The binder covered two neighbouring surfaces of the MaoC-like dehydratase from Saccharopolyspora erythraea: a largely hydrophobic patch of helices and loops, and the exposed edge of a β-strand. The design was a 65-residue minibinder. Nothing here was made or assayed; all structures and binding effects were computed.

Target: MEIDPAVIGRSYPGVAPHPVGAGEIARFADAIGDPHPAYRDAEAARAAGHPAVVAPPTYPIVLCGAALERLMADPELNPGGLAMVHRGQSFDIRRPIRAGDHLQVTPTITGLRVLAGVPALTVTTDISTVDGEPVCTATSSVALIPADAASSDAVGAGSGSA

Starting binder: MSFFKILLRLVSRALFRNSSKRYKVKINFEDLGPKKVTPEDLEFPDDISLEEVKEIVEELKREYA

The binder's first helix lay across the target's F28, I32, P57, T58 and I61, while its strand paired with the target backbone from R87 to I93. A script chose the mutations, and each variant was built on and compared with the incumbent, the best design so far.

## Variant 1

K to F at position 5 and L to H at position 15 came out far behind in the prediction, with no reliable pose. Binder K5 had only grazed target A31 and I32, while L15 had rested on target P57. A polar histidine may have suited that proline less well.

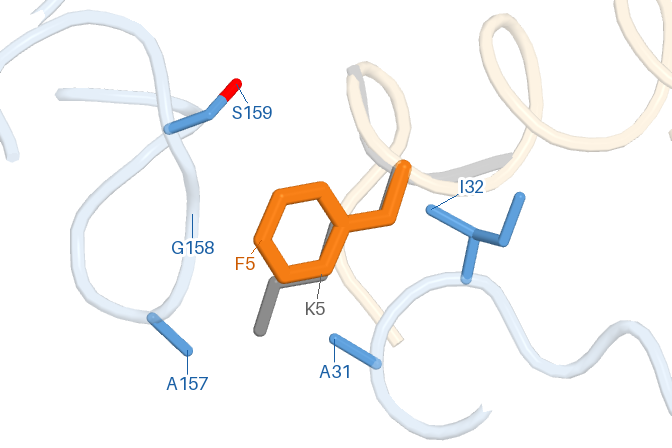
K to F at position 5 near target A31 and I32, with the old side chain gray, the new orange and target residues blue. In every panel, a dashed line is a polar contact in that particular model; some don't hold up in repeat predictions, and the text doesn't count them.

## Variant 2

With L to T at position 8 and Y to W at position 23, predicted binding was much weaker and the placement uncertain. Binder L8 had packed against target F28, I32, T58 and I61, a patch that threonine could probably cover only partly. Tryptophan also added bulk where Y23 had met target P57 and I93.

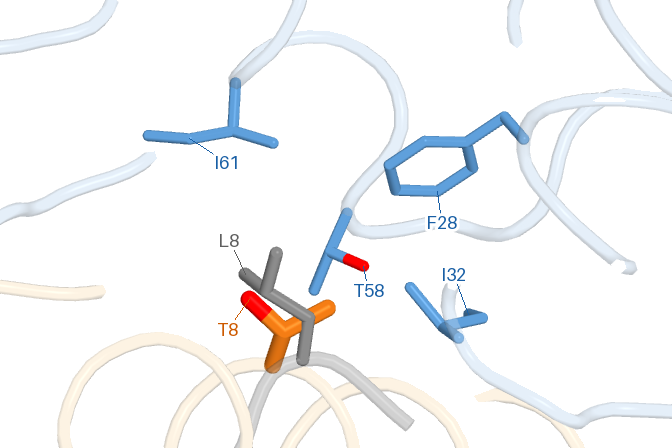
L to T at position 8, overlaid on the earlier pose, with target F28, I32, T58 and I61.

## Variant 3

R to M at position 9 with K to G at position 24 was predicted to be strongly deleterious, and no dependable complex emerged. Both mutations removed positive charge near an aspartate: binder R9 had lain along target I32 to D34, and K24 against target D92. Glycine may also have loosened the strand.

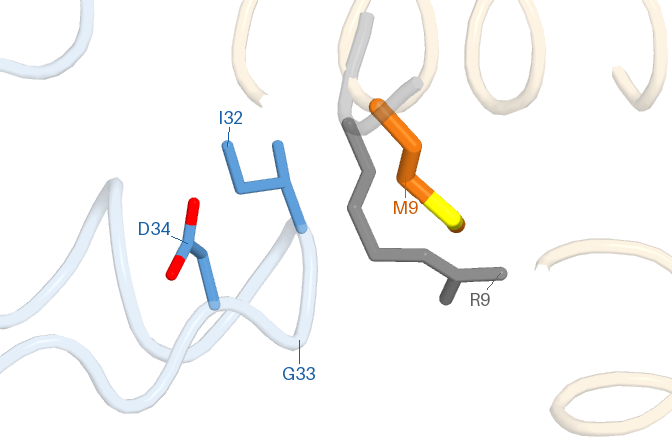
R to M at position 9 beside target I32, G33 and D34.

## Variant 4

F to W at position 16 and V to P at position 25 were expected to reduce affinity sharply, leaving the pose unresolved. Binder F16 had contacted target H36, Y39 and P57, and V25 had paired with the backbone of target F91. Proline, a poor strand residue lacking an amide hydrogen, was the likelier culprit.

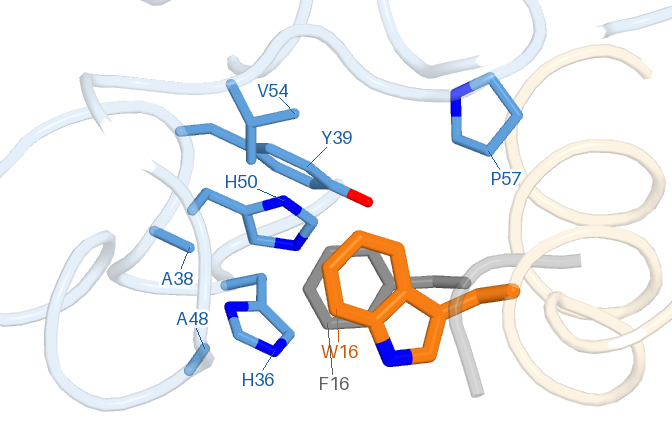
F to W at position 16 among target H36, Y39 and P57.

## Variant 5

S to N at position 2 and V to I at position 25 fell far behind in the prediction, without a trustworthy pose. Binder S2 had made no stable contact. Perhaps the space against target F91 was too tight for isoleucine, but the contacts did not explain so large a loss.

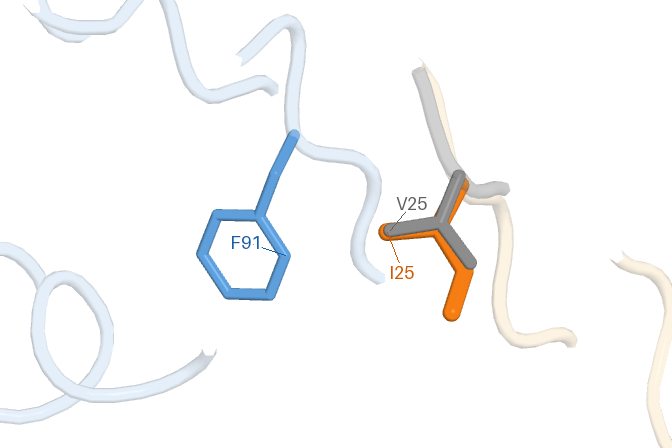
V to I at position 25 against target F91.

## Variant 6

K to A at position 5 with Y to L at position 23 came out ahead in the prediction and became the incumbent. Binder A5, like the lysine, just brushed target A31 and I32. L23 kept the backbone hydrogen bonding to target I93 but lost the tyrosine's packing on P57 and I93. Alanine may have steadied the helix; the contacts themselves offered no explanation.

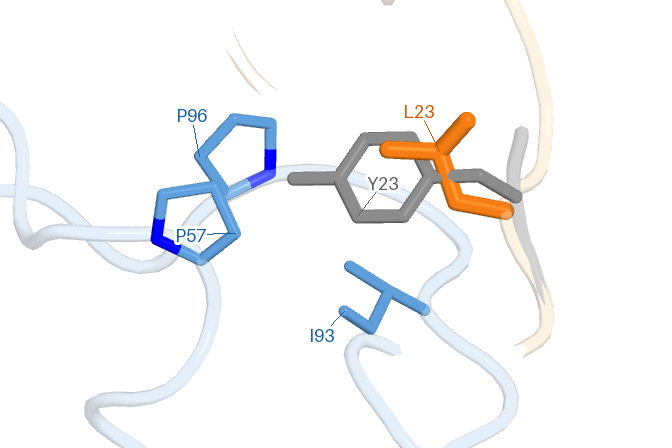
Y to L at position 23 near target P57, I93 and P96.

## Variant 7

Predicted binding was far weaker with R to I at position 9 and K to I at position 26, and the binder could not be placed reliably. Its R9 had hydrogen-bonded to the backbone of target I32, which an isoleucine side chain cannot do. Binder K26 had lain against target S90. Again, two positive charges went together.

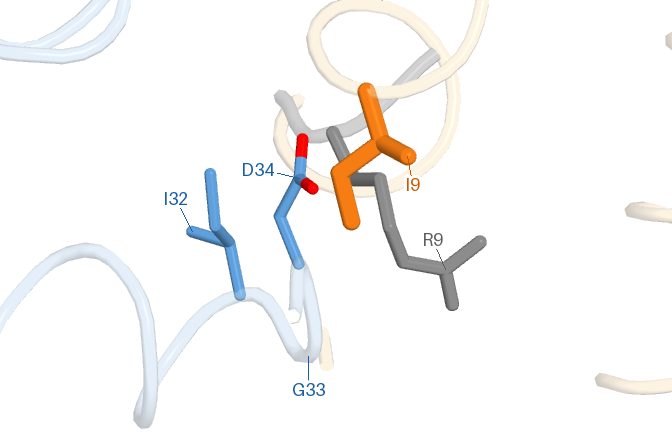
R to I at position 9, overlaid on the earlier pose, with target I32, G33 and D34.

## Variant 8

A to I at position 5 and V to G at position 25 were predicted to be very deleterious, with no convincing pose. Glycine removed the side chain that had packed on target F91 and probably made the strand more flexible, while isoleucine favored the helix less than alanine.

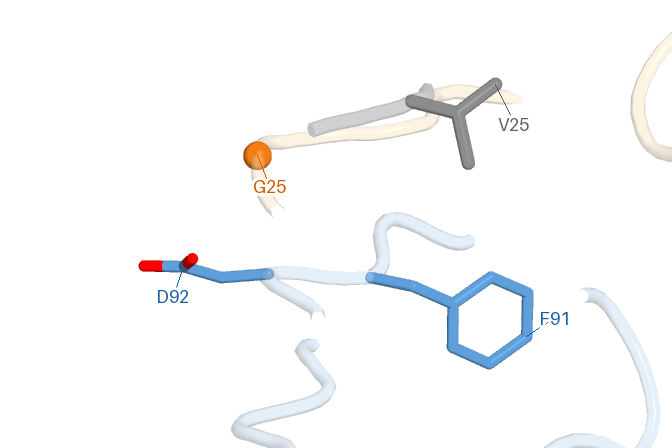
V to G at position 25, overlaid on the earlier pose, with target F91 and D92.

## Variant 9

S to M at position 19 and K to E at position 35 were expected to enhance affinity, and both were carried forward. Binder S19 had no steady contact in the incumbent, whereas M19 reached target H50, V54, P57 and P96. Position 35 made no lasting contact before or after, so methionine filling this mostly nonpolar site was the likelier, though unisolated, cause.

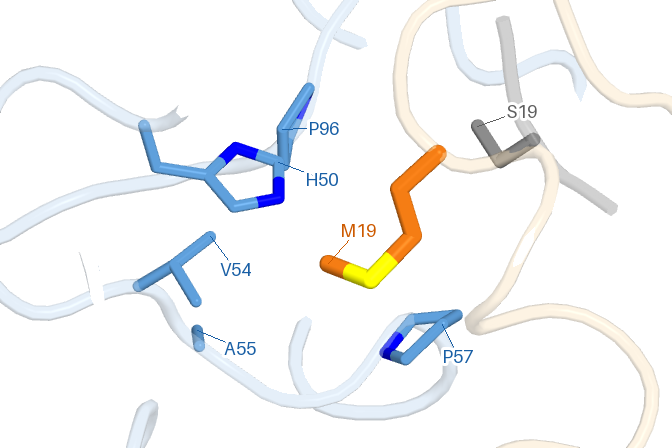
S to M at position 19 among target H50, V54, P57 and P96.

## Variant 10

L to K at position 15 with L to M at position 23 came out far behind in the prediction. Binder K15 still touched target P57, and M23 added packing on P57 and I93 while keeping its backbone pairing. Placing a charge against the proline may have outweighed that extra contact.

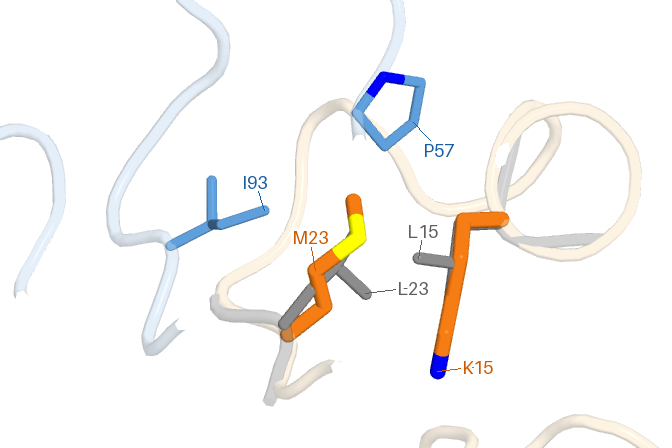
L to M at position 23 and L to K at position 15, with target P57 and I93.

## Variant 11

Together, L to I at position 8, L to I at position 23, K to Q at position 24 and E to A at position 30 were predicted to be neutral, so the incumbent stayed. Binder I8 kept target I32 and T58 but lost F28 and the backbone hydrogen bond to T58. I23 gained packing on target I93, and Q24 still met D92. A30 traded a salt bridge with target R87 for backbone pairing. Elsewhere, binder S12 and F16 lost target P57 and A48, respectively. Gains and losses may have cancelled.

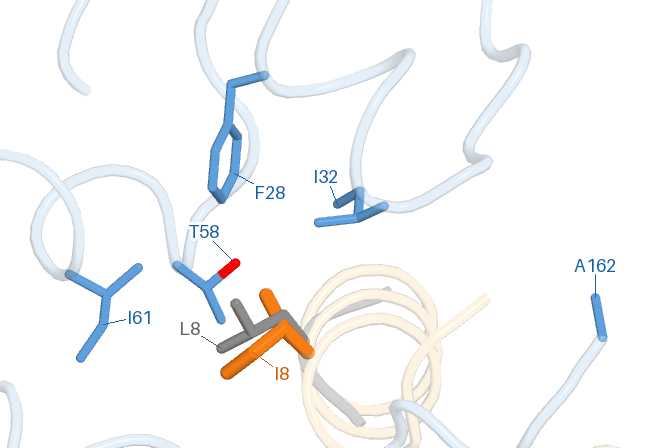
L to I at position 8 near target F28, I32, T58 and I61.

## Variant 12

F to L at position 4, L to A at position 8, F to S at position 16 and M to Q at position 19 were expected to reduce affinity greatly, and gave no reliable pose. All four original side chains had packed on the target, from I61 across to P96. Making them smaller or more polar at once probably stripped away too much hydrophobic contact.

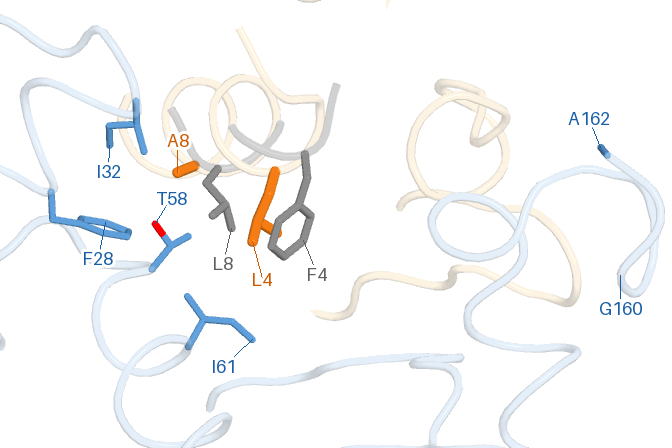
L to A at position 8 and F to L at position 4, with target F28, I32, T58 and I61.

## Variant 13

Predicted binding was essentially unchanged by F to Y at position 16, L to I at position 23, E to D at position 30 and L to V at position 60, and none was retained. Binder Y16 held target H36 and Y39 but lost A38 and A48. I23 packed on target I93, and D30 added backbone pairing with R87 while preserving the salt bridge. Position 60 stayed clear of the interface.

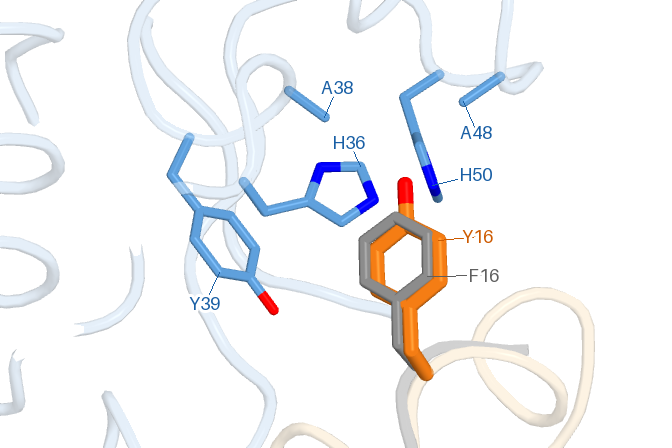
F to Y at position 16 near target H36, A38, Y39 and A48.

## Variant 14

F to L at position 4, F to Y at position 16, I to L at position 27 and E to D at position 30 were predicted to be beneficial, giving a new incumbent. Binder L4 lost the phenylalanine's packing on target I61 and A162, only skimming H86 and V155. Y16 contacted target H36 and Y39, L27 stayed paired with Q89, and D30 replaced the salt bridge to R87 with hydrogen bonds through its backbone. Binder A5 and L23 gained packing on target I32 and I93, respectively, while M1 left G33. Since Y16 and D30 had also appeared in a neutral variant, L4 or L27 may have helped the binder settle.

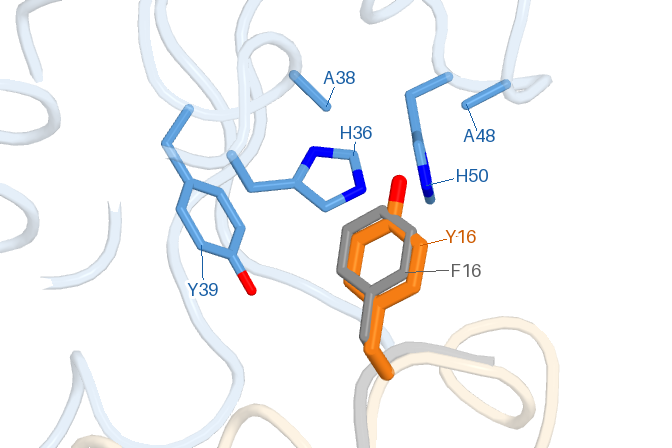
F to Y at position 16 beside target H36, Y39 and H50.

## Variant 15

With L to Y at position 8, K to I at position 21, L to F at position 27 and D to N at position 30, predicted binding was much weaker. Binder Y8 kept target T58 and I61 but lost F28, I32 and the backbone hydrogen bond, suggesting a poor fit for the ring. Position 21 remained peripheral. F27 gained packing on target Q89 and F91, but N30 lost backbone pairing with R87, and binder L23 no longer packed on I93.

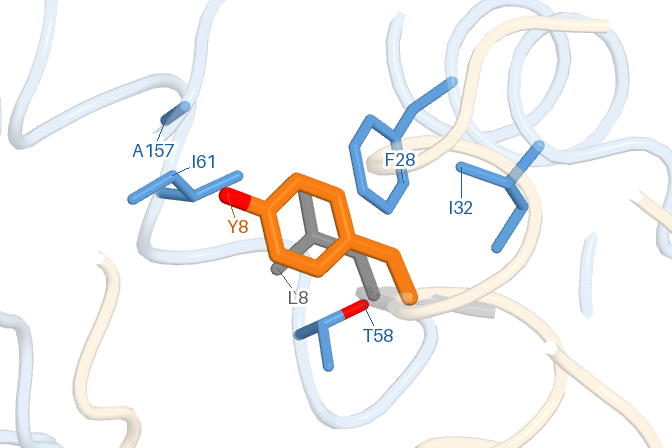
L to Y at position 8 near target F28, I32, T58 and I61.

## Variant 16

L to I at position 4, R to W at position 22, V to T at position 25 and F to Q at position 29 came out far behind in the prediction, with the pose in doubt. Binder L4 had made little contact, but R22 had formed a salt bridge with target D92, V25 had packed on F91, and F29 had covered H86 to Q89. The strand probably lost support at both ends and in the middle.

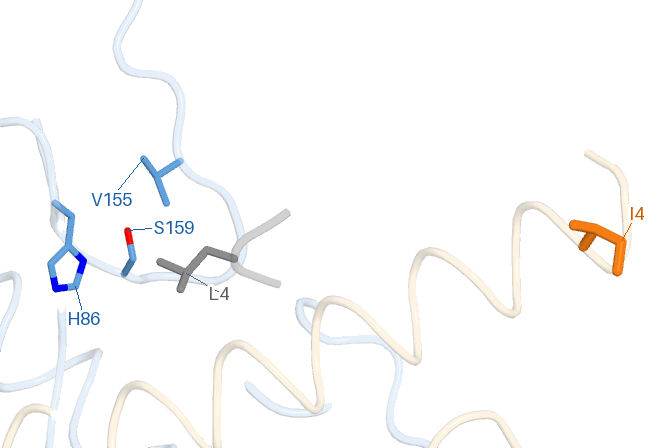
L to I at position 4, overlaid on the earlier pose, with target H86, V155 and S159.

## Variant 17

L to Q at position 4, Y to F at position 16, L to V at position 23 and L to V at position 27 were predicted to be strongly deleterious. Binder Q4 made no steady contact, and A5 lost target I32. Both valines kept their backbone pairing, but V23 lost packing on target I93. Binder F16 regained target A38 and A48, M1 regained G33, and D30 bridged to R87, yet these apparently could not offset the lost packing.

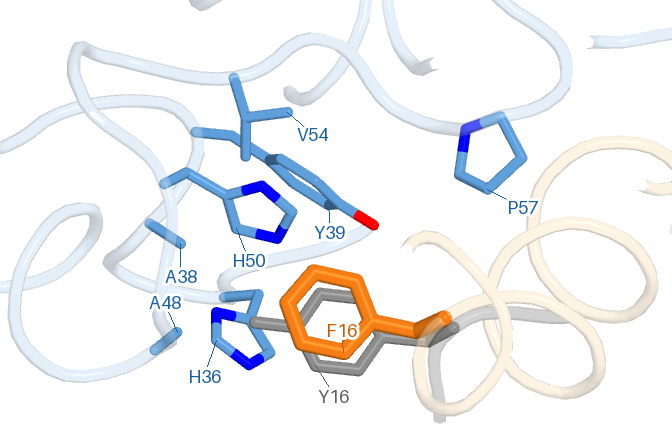
Y to F at position 16 among target H36, A38, Y39 and A48.

## What the predictions favored

Variant 14 was the best overall, with a confidently modelled interface and far stronger predicted binding than the start. It combined the mutations of variants 6, 9 and 14.

Final binder: MSFLAILLRLVSRALYRNMSKRLKVKLNFDDLGPEKVTPEDLEFPDDISLEEVKEIVEELKREYA

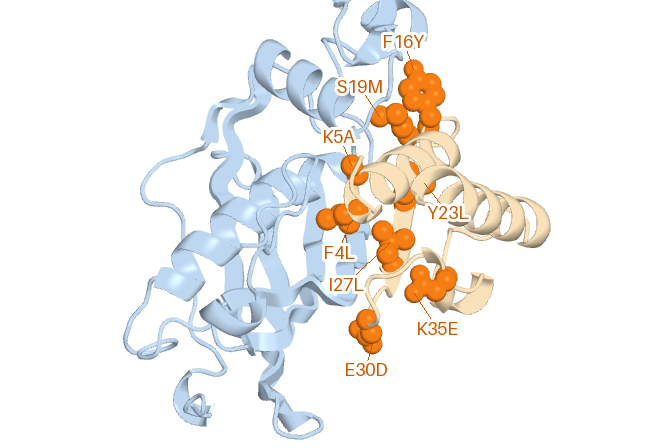
The final complex, with the target pale blue, the binder pale orange and side chains differing from the start as orange spheres.

Since mutations always came in groups, the preferences at single positions remained inferences. On the binder's helix, the predictions favored leucine or isoleucine at position 8 against target I32 and T58, arginine at 9 beside D34, leucine at 15 on P57, and phenylalanine or tyrosine at 16 against H36 and Y39. They also favored a small residue at 5 and methionine at 19, reaching target V54 and P96. Binder S12, never varied, hydrogen-bonded to target T58.

Along the target's strand edge, they favored unbroken backbone pairing, with leucine or isoleucine at binder position 23 by target I93, valine at 25 on F91 and leucine at 27 opposite Q89, flanked by arginine at 22 near D92 and phenylalanine at 29. The changes to avoid were glycine or proline in the strand, any replacement tried for V25, polar residues at 15, small or aromatic residues at 8, and loss of R9.